A helix-borne tryptophan was the most distinctive residue of the site on the target, a UPF0033 domain-containing protein. Beside it lay a nonpolar patch of proline, methionine, isoleucine and valine, bordered by lysines and aspartates. Nanobody variants were ranked against this surface in successive rounds, each made from and compared with the best design so far, termed the reference. All structures and changes in binding came from prediction, and none from measurement.

The target sequence was: MADITVDTKGLACPMPIVKAKKALDGLQSGQTMEVLSTDKGSLNDFTAWVKQTKNEMVSYGEENGVYKFLVKKG

The starting nanobody, which served as the first reference, was: EVQLVESGGGLVQPGRSLTLSCAASGFTVSTFVMGWYRQAPGKQRELVAAIWKESAAYADSVKGRFTISRDNAKNSIYLQMNSLRPEDTALYYCAAFDLYTNNPDYWGQGTQVTVSS

Predicted structure:
Amino acid sequence: MADITVDTKGLACPMPIVKAKKALDGLQSGQTMEVLSTDKGSLNDFTAWVKQTKNEMVSYGEENGVYKFLVKKG
Amino acid sequence: EVQLVESGGGLVQPGRSLTLSCAASGFTVSTFVMGWYRQAPGKQRELVAAIWKESAAYADSVKGRFTISRDNAKNSIYLQMNSLRPEDTALYYCAAFDLYTNNPDYWGQGTQVTVSS
């Protein structure tokens, strides 16, 4: 279970990442954030952003058009 | 020092066009998420358009009518507003969001757009 959930369903790039960044800034190292998105570009965008910011993509998936990312703050 | 300075607002008739400009200083627009927001009287501030790298997002109410663009040489962003409607009347703000560091969000002072016959 993630420490927080950030719902970005219905938002287009770049807004899911903007919301996720603001939430992640409020976390401590080792805490986790779940991000929900319906933007088709989210997989590539989030994967690249998490790597570039030196955080960890714990898992990701898609179900019924909803992408779910579990990100651990590094 | 970071500054965002909007210009180009005014009073126009429905169906006409305006171009808003936002000149940035103290940072490089290409490294931030840049956006236009608006706030009408009695309403919450809402996203109009945002641009990051080669992607742009628009509010549903402006899709097909408004276009955000970025000019890196002038360190500026623009909002081309076509087919203006009375409901587009608002104070339009330029905003910048840093995805990679702990910089605060930056906001301009706003430029008024009034669409009325």
């Amino acid at each position: 279970m993630a420490d927080i959930t950030v719902d970005t369903k219905g938002l287009a790039c770049p807004m899911p990442i903007v919301k996720a960044k603001k939430a992640l800034d409020g976390l401590q190292s080792g805490q986790t954030m779940e991000v929900l998105s319906t933007d088709k570009g989210s997989l590539n965008d989030f994967t690249a952003w998490v790597k570039q910011t030196k955080n960890e993509m714990v898992s990701y998936g898609e179900e019924n058009g909803v992408y779910k990312f579990l990100v651990k703050k590094g | 020092e970071v500054q965002l300075v909007e210009s180009g607002g005014g009073l126009v008739q429905p169906g006409r066009s305006l171009t808003l400009s936002c000149a940035a200083s103290g940072f490089t627009v290409s490294t931030f998420v840049m956006g236009w927001y608006r706030q009408a009287p009695g309403k919450q501030r809402e996203l109009v358009a945002a641009i990051w790298k080669e992607s742009a997002a628009y509010a549903d109410s402006v899709k097909g009518r408004f276009t955000i663009s970025r000019d890196n040489a002038k360190n500026s962003i623009y909002l081309q507003m076509n087919s203006l409607r009375p409901e587009d009347t608002a104070l339009y703000y330029c905003a910048a969001f840093d995805l990679y560091t702990n910089n605060p969000d930056y906001w301009g002072q706003g430029t008024q757009v009034t669409v009325s016959s």

Residues were numbered sequentially along each chain, without an antibody numbering scheme. In the starting model, the binder's CDR2 lay against target residues A12 to P14, while CDR3 reached from V18, K21 and K22 across to the tryptophan, W49.

The first round introduced D98Q and L99W into CDR3, and the variant was predicted to bind far more weakly than the reference. Binder L99 had nestled against target I17, V18 and K21 and made a backbone hydrogen bond to W49, whereas D98 only grazed K21. The variant could not be placed reliably on the target. An indole may have been too bulky for the leucine's space, although the two swaps were not separated.

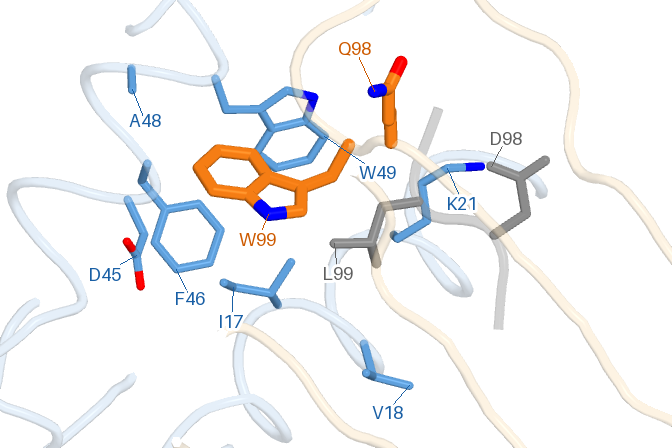
Binder swaps L99W and D98Q are shown near target I17, V18, K21 and W49, with old side chains gray, new ones orange and target residues blue. Here and below, any dashes link polar atoms that lie close in one sampled model; the text counts only contacts that most of the models share.

With W52R and Y100F in the second round, the complex was expected to be much less stable. Binder W52 had covered target C13, P14 and I17, and Y100 had rested against W49, Q52 and T53. No dependable model of the new contacts emerged. Putting a charge over nonpolar residues seemed a harsher change than removing a hydroxyl, but either could have contributed.

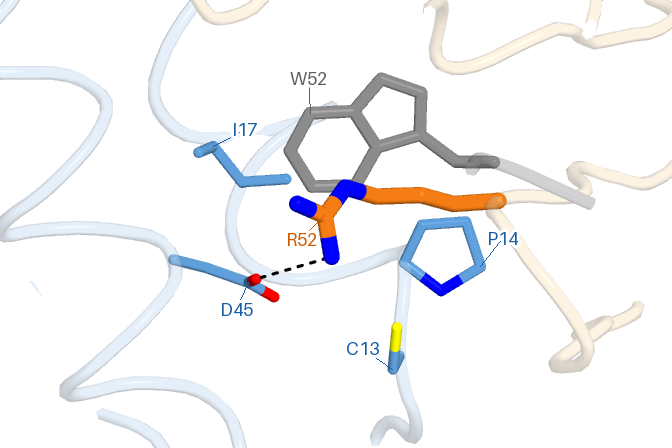
W52R is shown beside target C13, P14, I17 and D45.

Relative to the reference, the third round's combination of F97L, L99K and D105E probably bound far worse, according to the prediction. Binder F97 had touched target V18, and D105 had formed a salt bridge with K22. The variant's position was uncertain, though a lysine at 99 would plausibly have been ill suited to nonpolar I17 and V18 and to the like charge of K21.

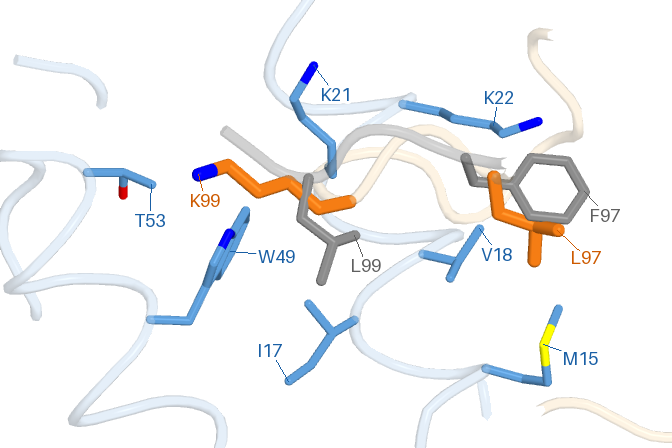
L99K and F97L are overlaid on the reference pose near target I17, V18, K21 and K22.

When A50K, F97S and T101S were introduced in the fourth round, predicted binding declined sharply. The binder's small A50 had sat against target P14, and T101 had made a backbone hydrogen bond to K21. Crowding of the proline by lysine and loss of nonpolar cover on V18 were both reasonable explanations, but there was no trustworthy structure to decide between them.

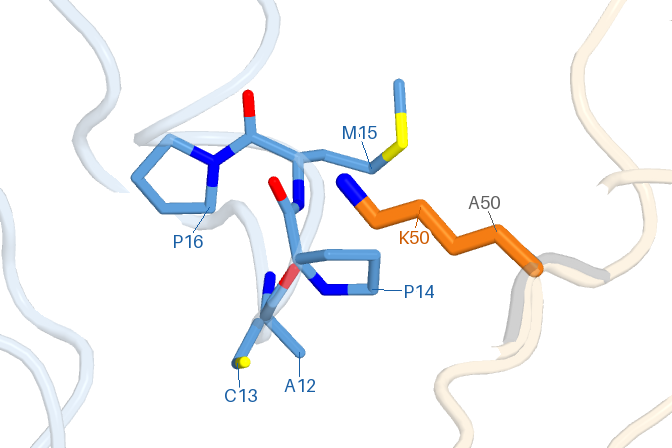
A50K is overlaid on the reference pose beside target C13, P14 and M15.

The fifth round examined T28P in CDR1, and the computed result was approximate parity with the reference. Neither threonine nor proline kept up a contact with the target, which probably explained the indifference. The swap was not retained.

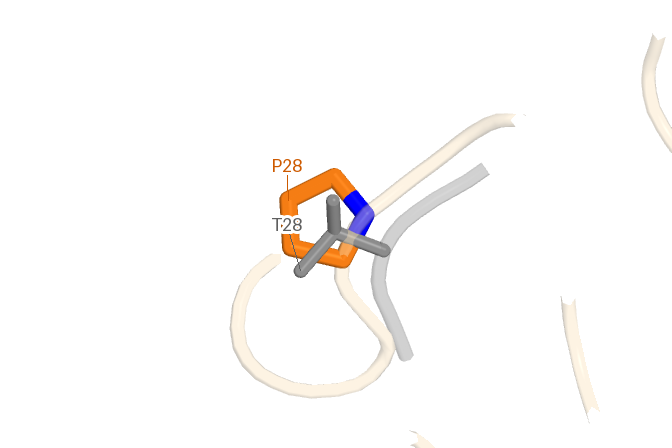
T28P is shown with no target residue close enough to be drawn.

The sixth round paired V33T with Y100S, giving a variant predicted to bind much more weakly. Binder V33 had lain against target P14 and V18. Threonine brought a hydroxyl to that nonpolar position, while serine removed the ring that had met W49, Q52 and T53. Either could have eroded the interface, for which no reliable arrangement was found.

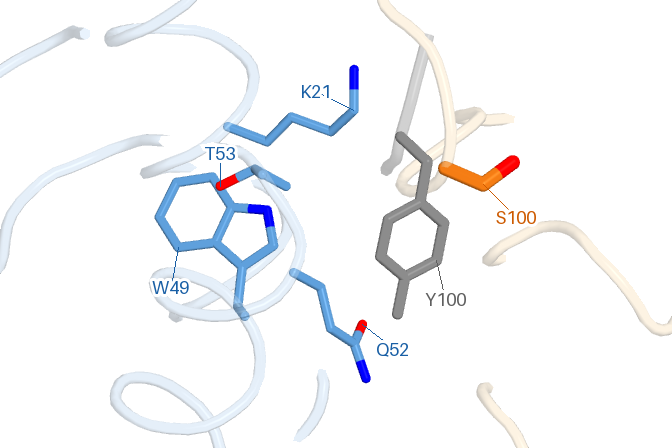
Y100S is shown with target K21, W49, Q52 and T53.

Once the binder acquired V33I, D98A and L99S in the seventh round, the modelled complex was less stable. Serine presumably could not replace the leucine's contact with target I17 and V18, and isoleucine may have crowded P14. The binding geometry was unresolved, so the contacts did not explain why this loss was milder than the earlier ones.

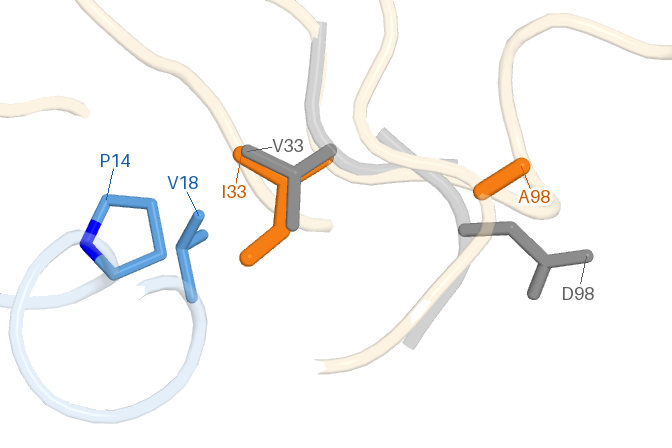
V33I and D98A are overlaid on the reference pose near target P14 and V18.

In the eighth round, D98W with N102E was predicted to bind far worse than the reference. Both original residues were peripheral, with D98 brushing target K21 and N102 brushing K21 and D25, and the variant had no convincing placement. Such faint contacts hardly accounted for the loss, which may have reflected a disturbed CDR3 shape or repulsion between the glutamate and D25.

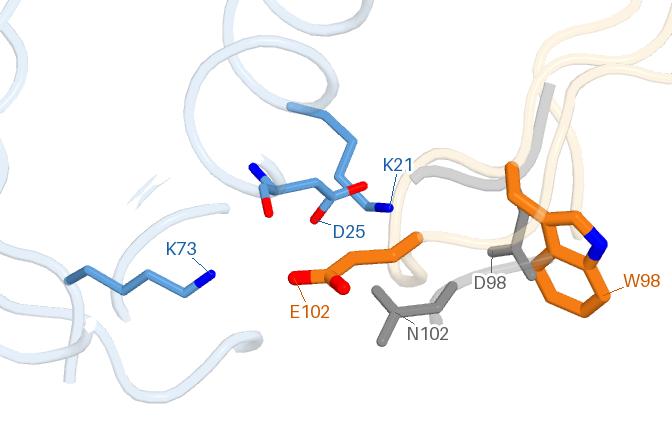
N102E and D98W are overlaid on the reference pose with target K21, D25 and K73.

When N102P was introduced alone in the ninth round, predicted binding improved. Proline skimmed target K21 and D25 just as asparagine had, but nearby binder L99 gained packing against W49 and lost it against K21. Because proline restricts the backbone, it may have steadied CDR3 in a favorable shape. This variant became the reference.

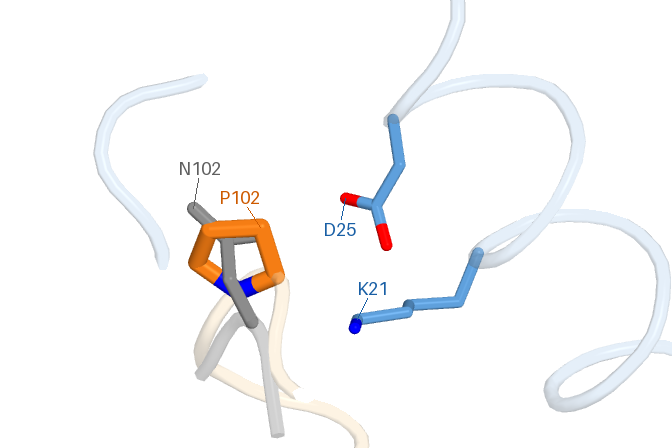
N102P is shown beside target K21 and D25.

The tenth round tested W52V with T101D, and the computed result was a large loss. In the new reference, binder W52 reached target D45 as well as C13, P14 and I17, an area that valine was unlikely to span. The swap at 101 might also have upset the backbone bond to K21, but the variant's contacts could not be established.

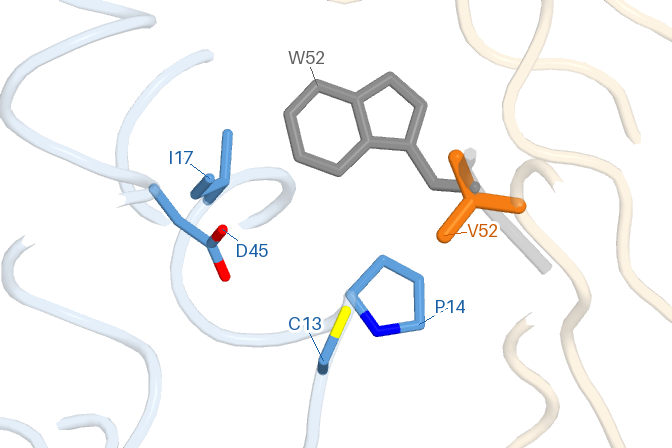
W52V is shown against target C13, P14, I17 and D45.

The eleventh round combined F97L with N103G, and the variant was predicted to bind more tightly. Binder F97 had contacted target V18 and K22, whereas leucine contacted V18 and K21. N103 had scarcely reached K21, but glycine made backbone hydrogen bonds to K21 and D25, perhaps because its flexibility let the loop approach. Elsewhere, binder L99 regained K21 and lost V18, and W52 lost D45. Neither swap could be credited alone, and both were carried forward.

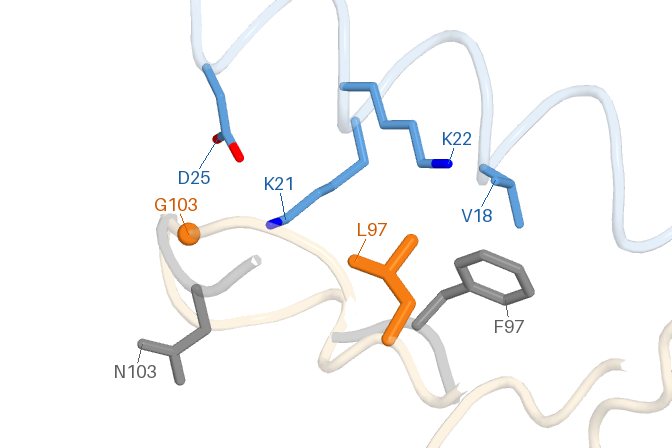
F97L and N103G are shown with target V18, K21, K22 and D25.

With L99F as the only swap of the twelfth round, the complex was expected to be far less stable. The leucine had fitted among target I17, K21 and W49, and the phenylalanine variant found no well-defined position. Since both side chains are hydrophobic, this isolated change suggested that size and shape mattered here, with a branched chain fitting where a rigid ring did not.

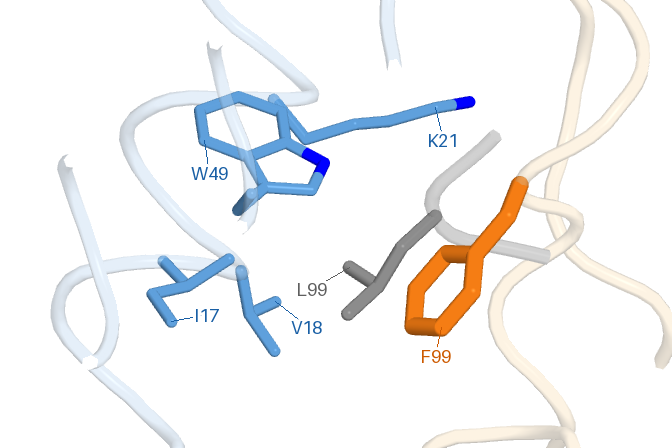
L99F is overlaid on the reference pose among target I17, V18, K21 and W49.

Relative to the reference, S55N with L99E in the thirteenth round was likely, on the computed ranking, to bind much worse. Binder S55 had sat against target C13, where asparagine would need more room. Glutamate at 99 might have paired with K21, but it would also have had to shed water beside I17 and W49. That cost was a plausible cause, although no reliable complex was obtained.

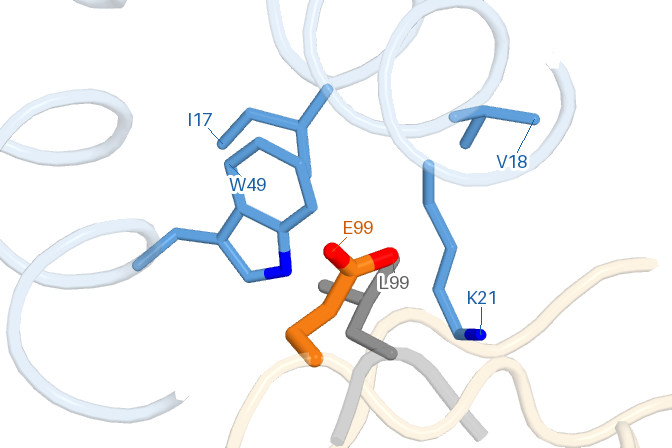
L99E is shown with target I17, V18, K21 and W49.

When D98R and L99G were introduced in the fourteenth round, predicted binding fell steeply. Glycine removed the side chain that had met target I17, K21 and W49, and arginine placed a positive charge near K21. The variant's orientation was undetermined, and an unfilled space, a looser loop and repulsion all remained possible reasons.

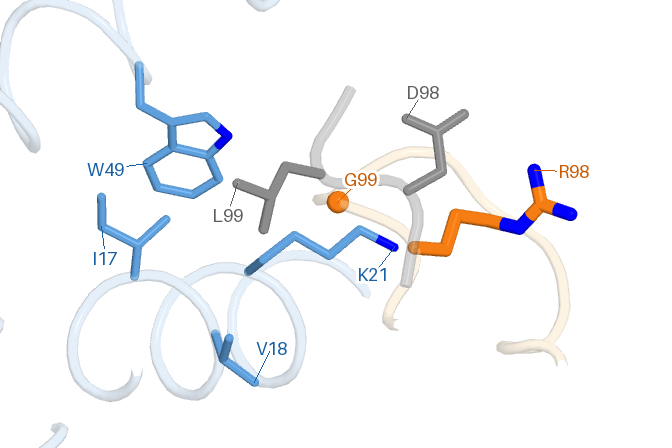
L99G and D98R are overlaid on the reference pose near target I17, V18, K21 and W49.

The fifteenth round examined K53R, A56R and G103N, and the computed result was a gain over the reference. Binder K53 had made no lasting contact, whereas arginine formed a salt bridge with target D45 and lay against A48. Around it, binder W52 gained contact with D45 and W49, and S55 formed a hydrogen bond to D45. R56 only skirted C13 and P14, much as alanine had skirted C13, and the restored N103 gave up the glycine's backbone bonds to K21 and D25. Closer engagement of D45 by CDR2 seemed the likeliest source of the gain, though no swap was isolated. All three passed into the new reference.

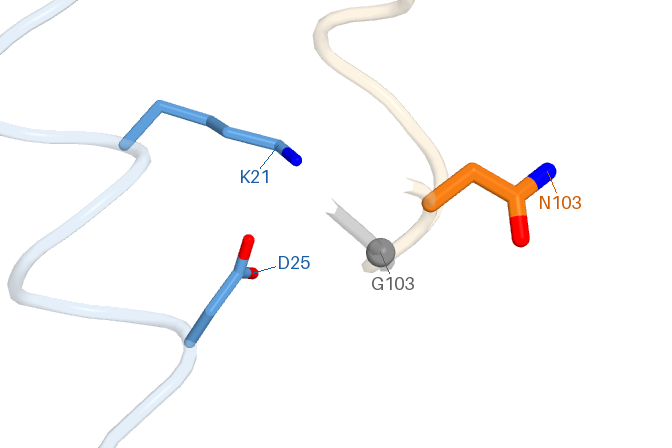
G103N is shown beside target K21 and D25.

The sixteenth round made W52L and Y100I, and the variant was predicted to bind far more weakly. Binder W52 had spanned target P14, D45 and W49, of which leucine kept only P14. Y100 had spanned W49, Q52 and T53, of which isoleucine kept only Q52. The bond from binder S55 to D45 also disappeared, L99 lost K21, and L97 shifted from K22 to K21. The smaller aliphatic side chains apparently lacked the reach of the rings, since neither met the target's tryptophan.

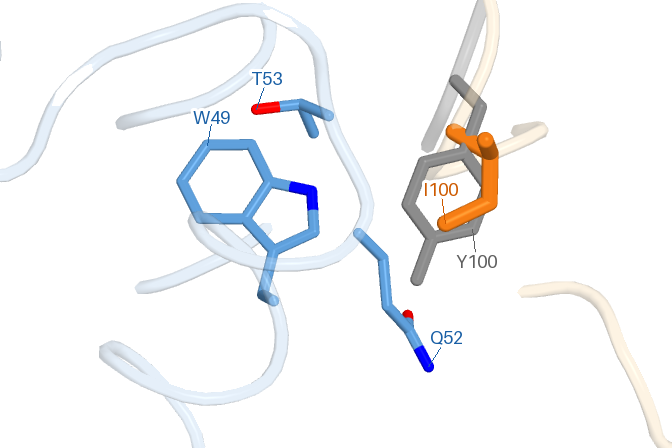
Y100I is shown with target W49, Q52 and T53.

After the binder acquired I51Y, W52K and R53N in the seventeenth round, the modelled complex was much less stable. I51 had been only in glancing contact with target P14, but the other swaps removed the indole and the arginine that together engaged P14, D45, A48 and W49. Their loss probably undermined the hold of CDR2, although no credible placement was available to confirm it.

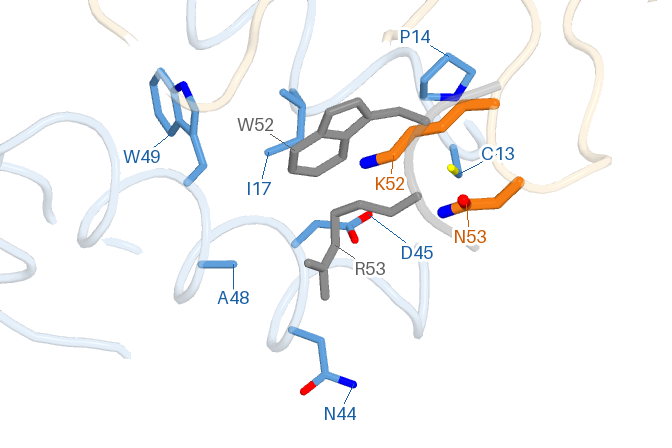
W52K and R53N are shown near target P14, D45, A48 and W49.

In the eighteenth round, L97E with T101K was predicted to bind far worse than the reference. Binder L97 had rested against target V18 and K22, and glutamate instead formed salt bridges with K21 and K22, while K101 kept the backbone bond to K21. Binder W52 gained C13 and I17 but lost W49, L99 gained V18, and S55 lost its bond to D45. The new ion pairs may not have repaid the lost nonpolar contact at 97 and the shift in CDR2, and the added lysine may have been unfavorable near K21.

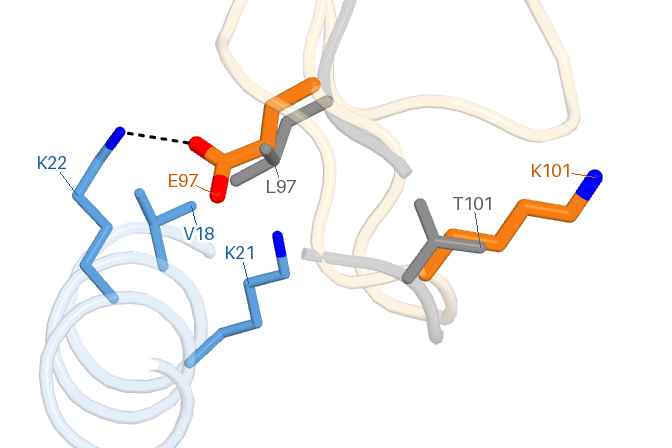
L97E and T101K are shown with target V18, K21 and K22.

The best design overall was therefore that of the fifteenth round, which differed from the start by K53R, A56R, F97L and N102P. It was predicted to bind far better than the starting nanobody, with moderate confidence in the modelled interface.

Its sequence was: EVQLVESGGGLVQPGRSLTLSCAASGFTVSTFVMGWYRQAPGKQRELVAAIWRESRAYADSVKGRFTISRDNAKNSIYLQMNSLRPEDTALYYCAALDLYTPNPDYWGQGTQVTVSS

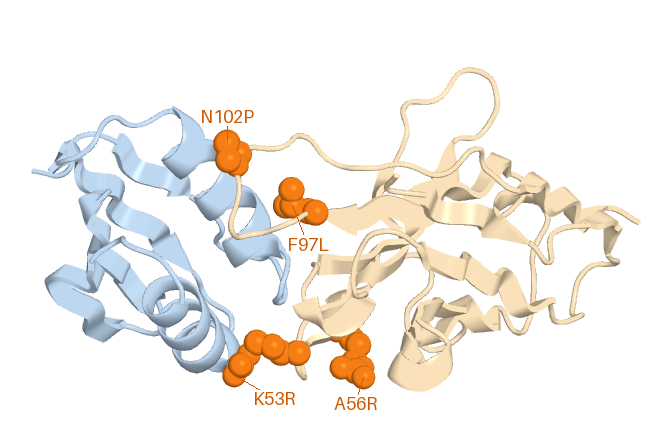
The whole final complex is shown with the target pale blue, the binder pale orange and the side chains that differ from the start as orange spheres.

Taken together, the predictions favored a binder that surrounded target W49 with a tryptophan at 52, a leucine at 99 and an aromatic residue such as tyrosine at 100. Every variant altered at these positions ranked lower, although only 99 was changed alone. In the preferred model, binder V33, L47, A50 and A57 gave nonpolar cover to target A12, P14, M15 and V18, with a hydrophobic residue at 97 also meeting V18. Polar contacts lay around this core: binder R53 and S55 engaged target D45, D105 paired with K22, and D98 and T101 made backbone bonds to K21. Proline was favored at 102, probably for its effect on loop shape. The predictions disfavored variants with bulkier, much smaller or charged residues at 99, those lacking the rings at 52 and 100, and those that put charge on the nonpolar patch, even where new salt bridges formed.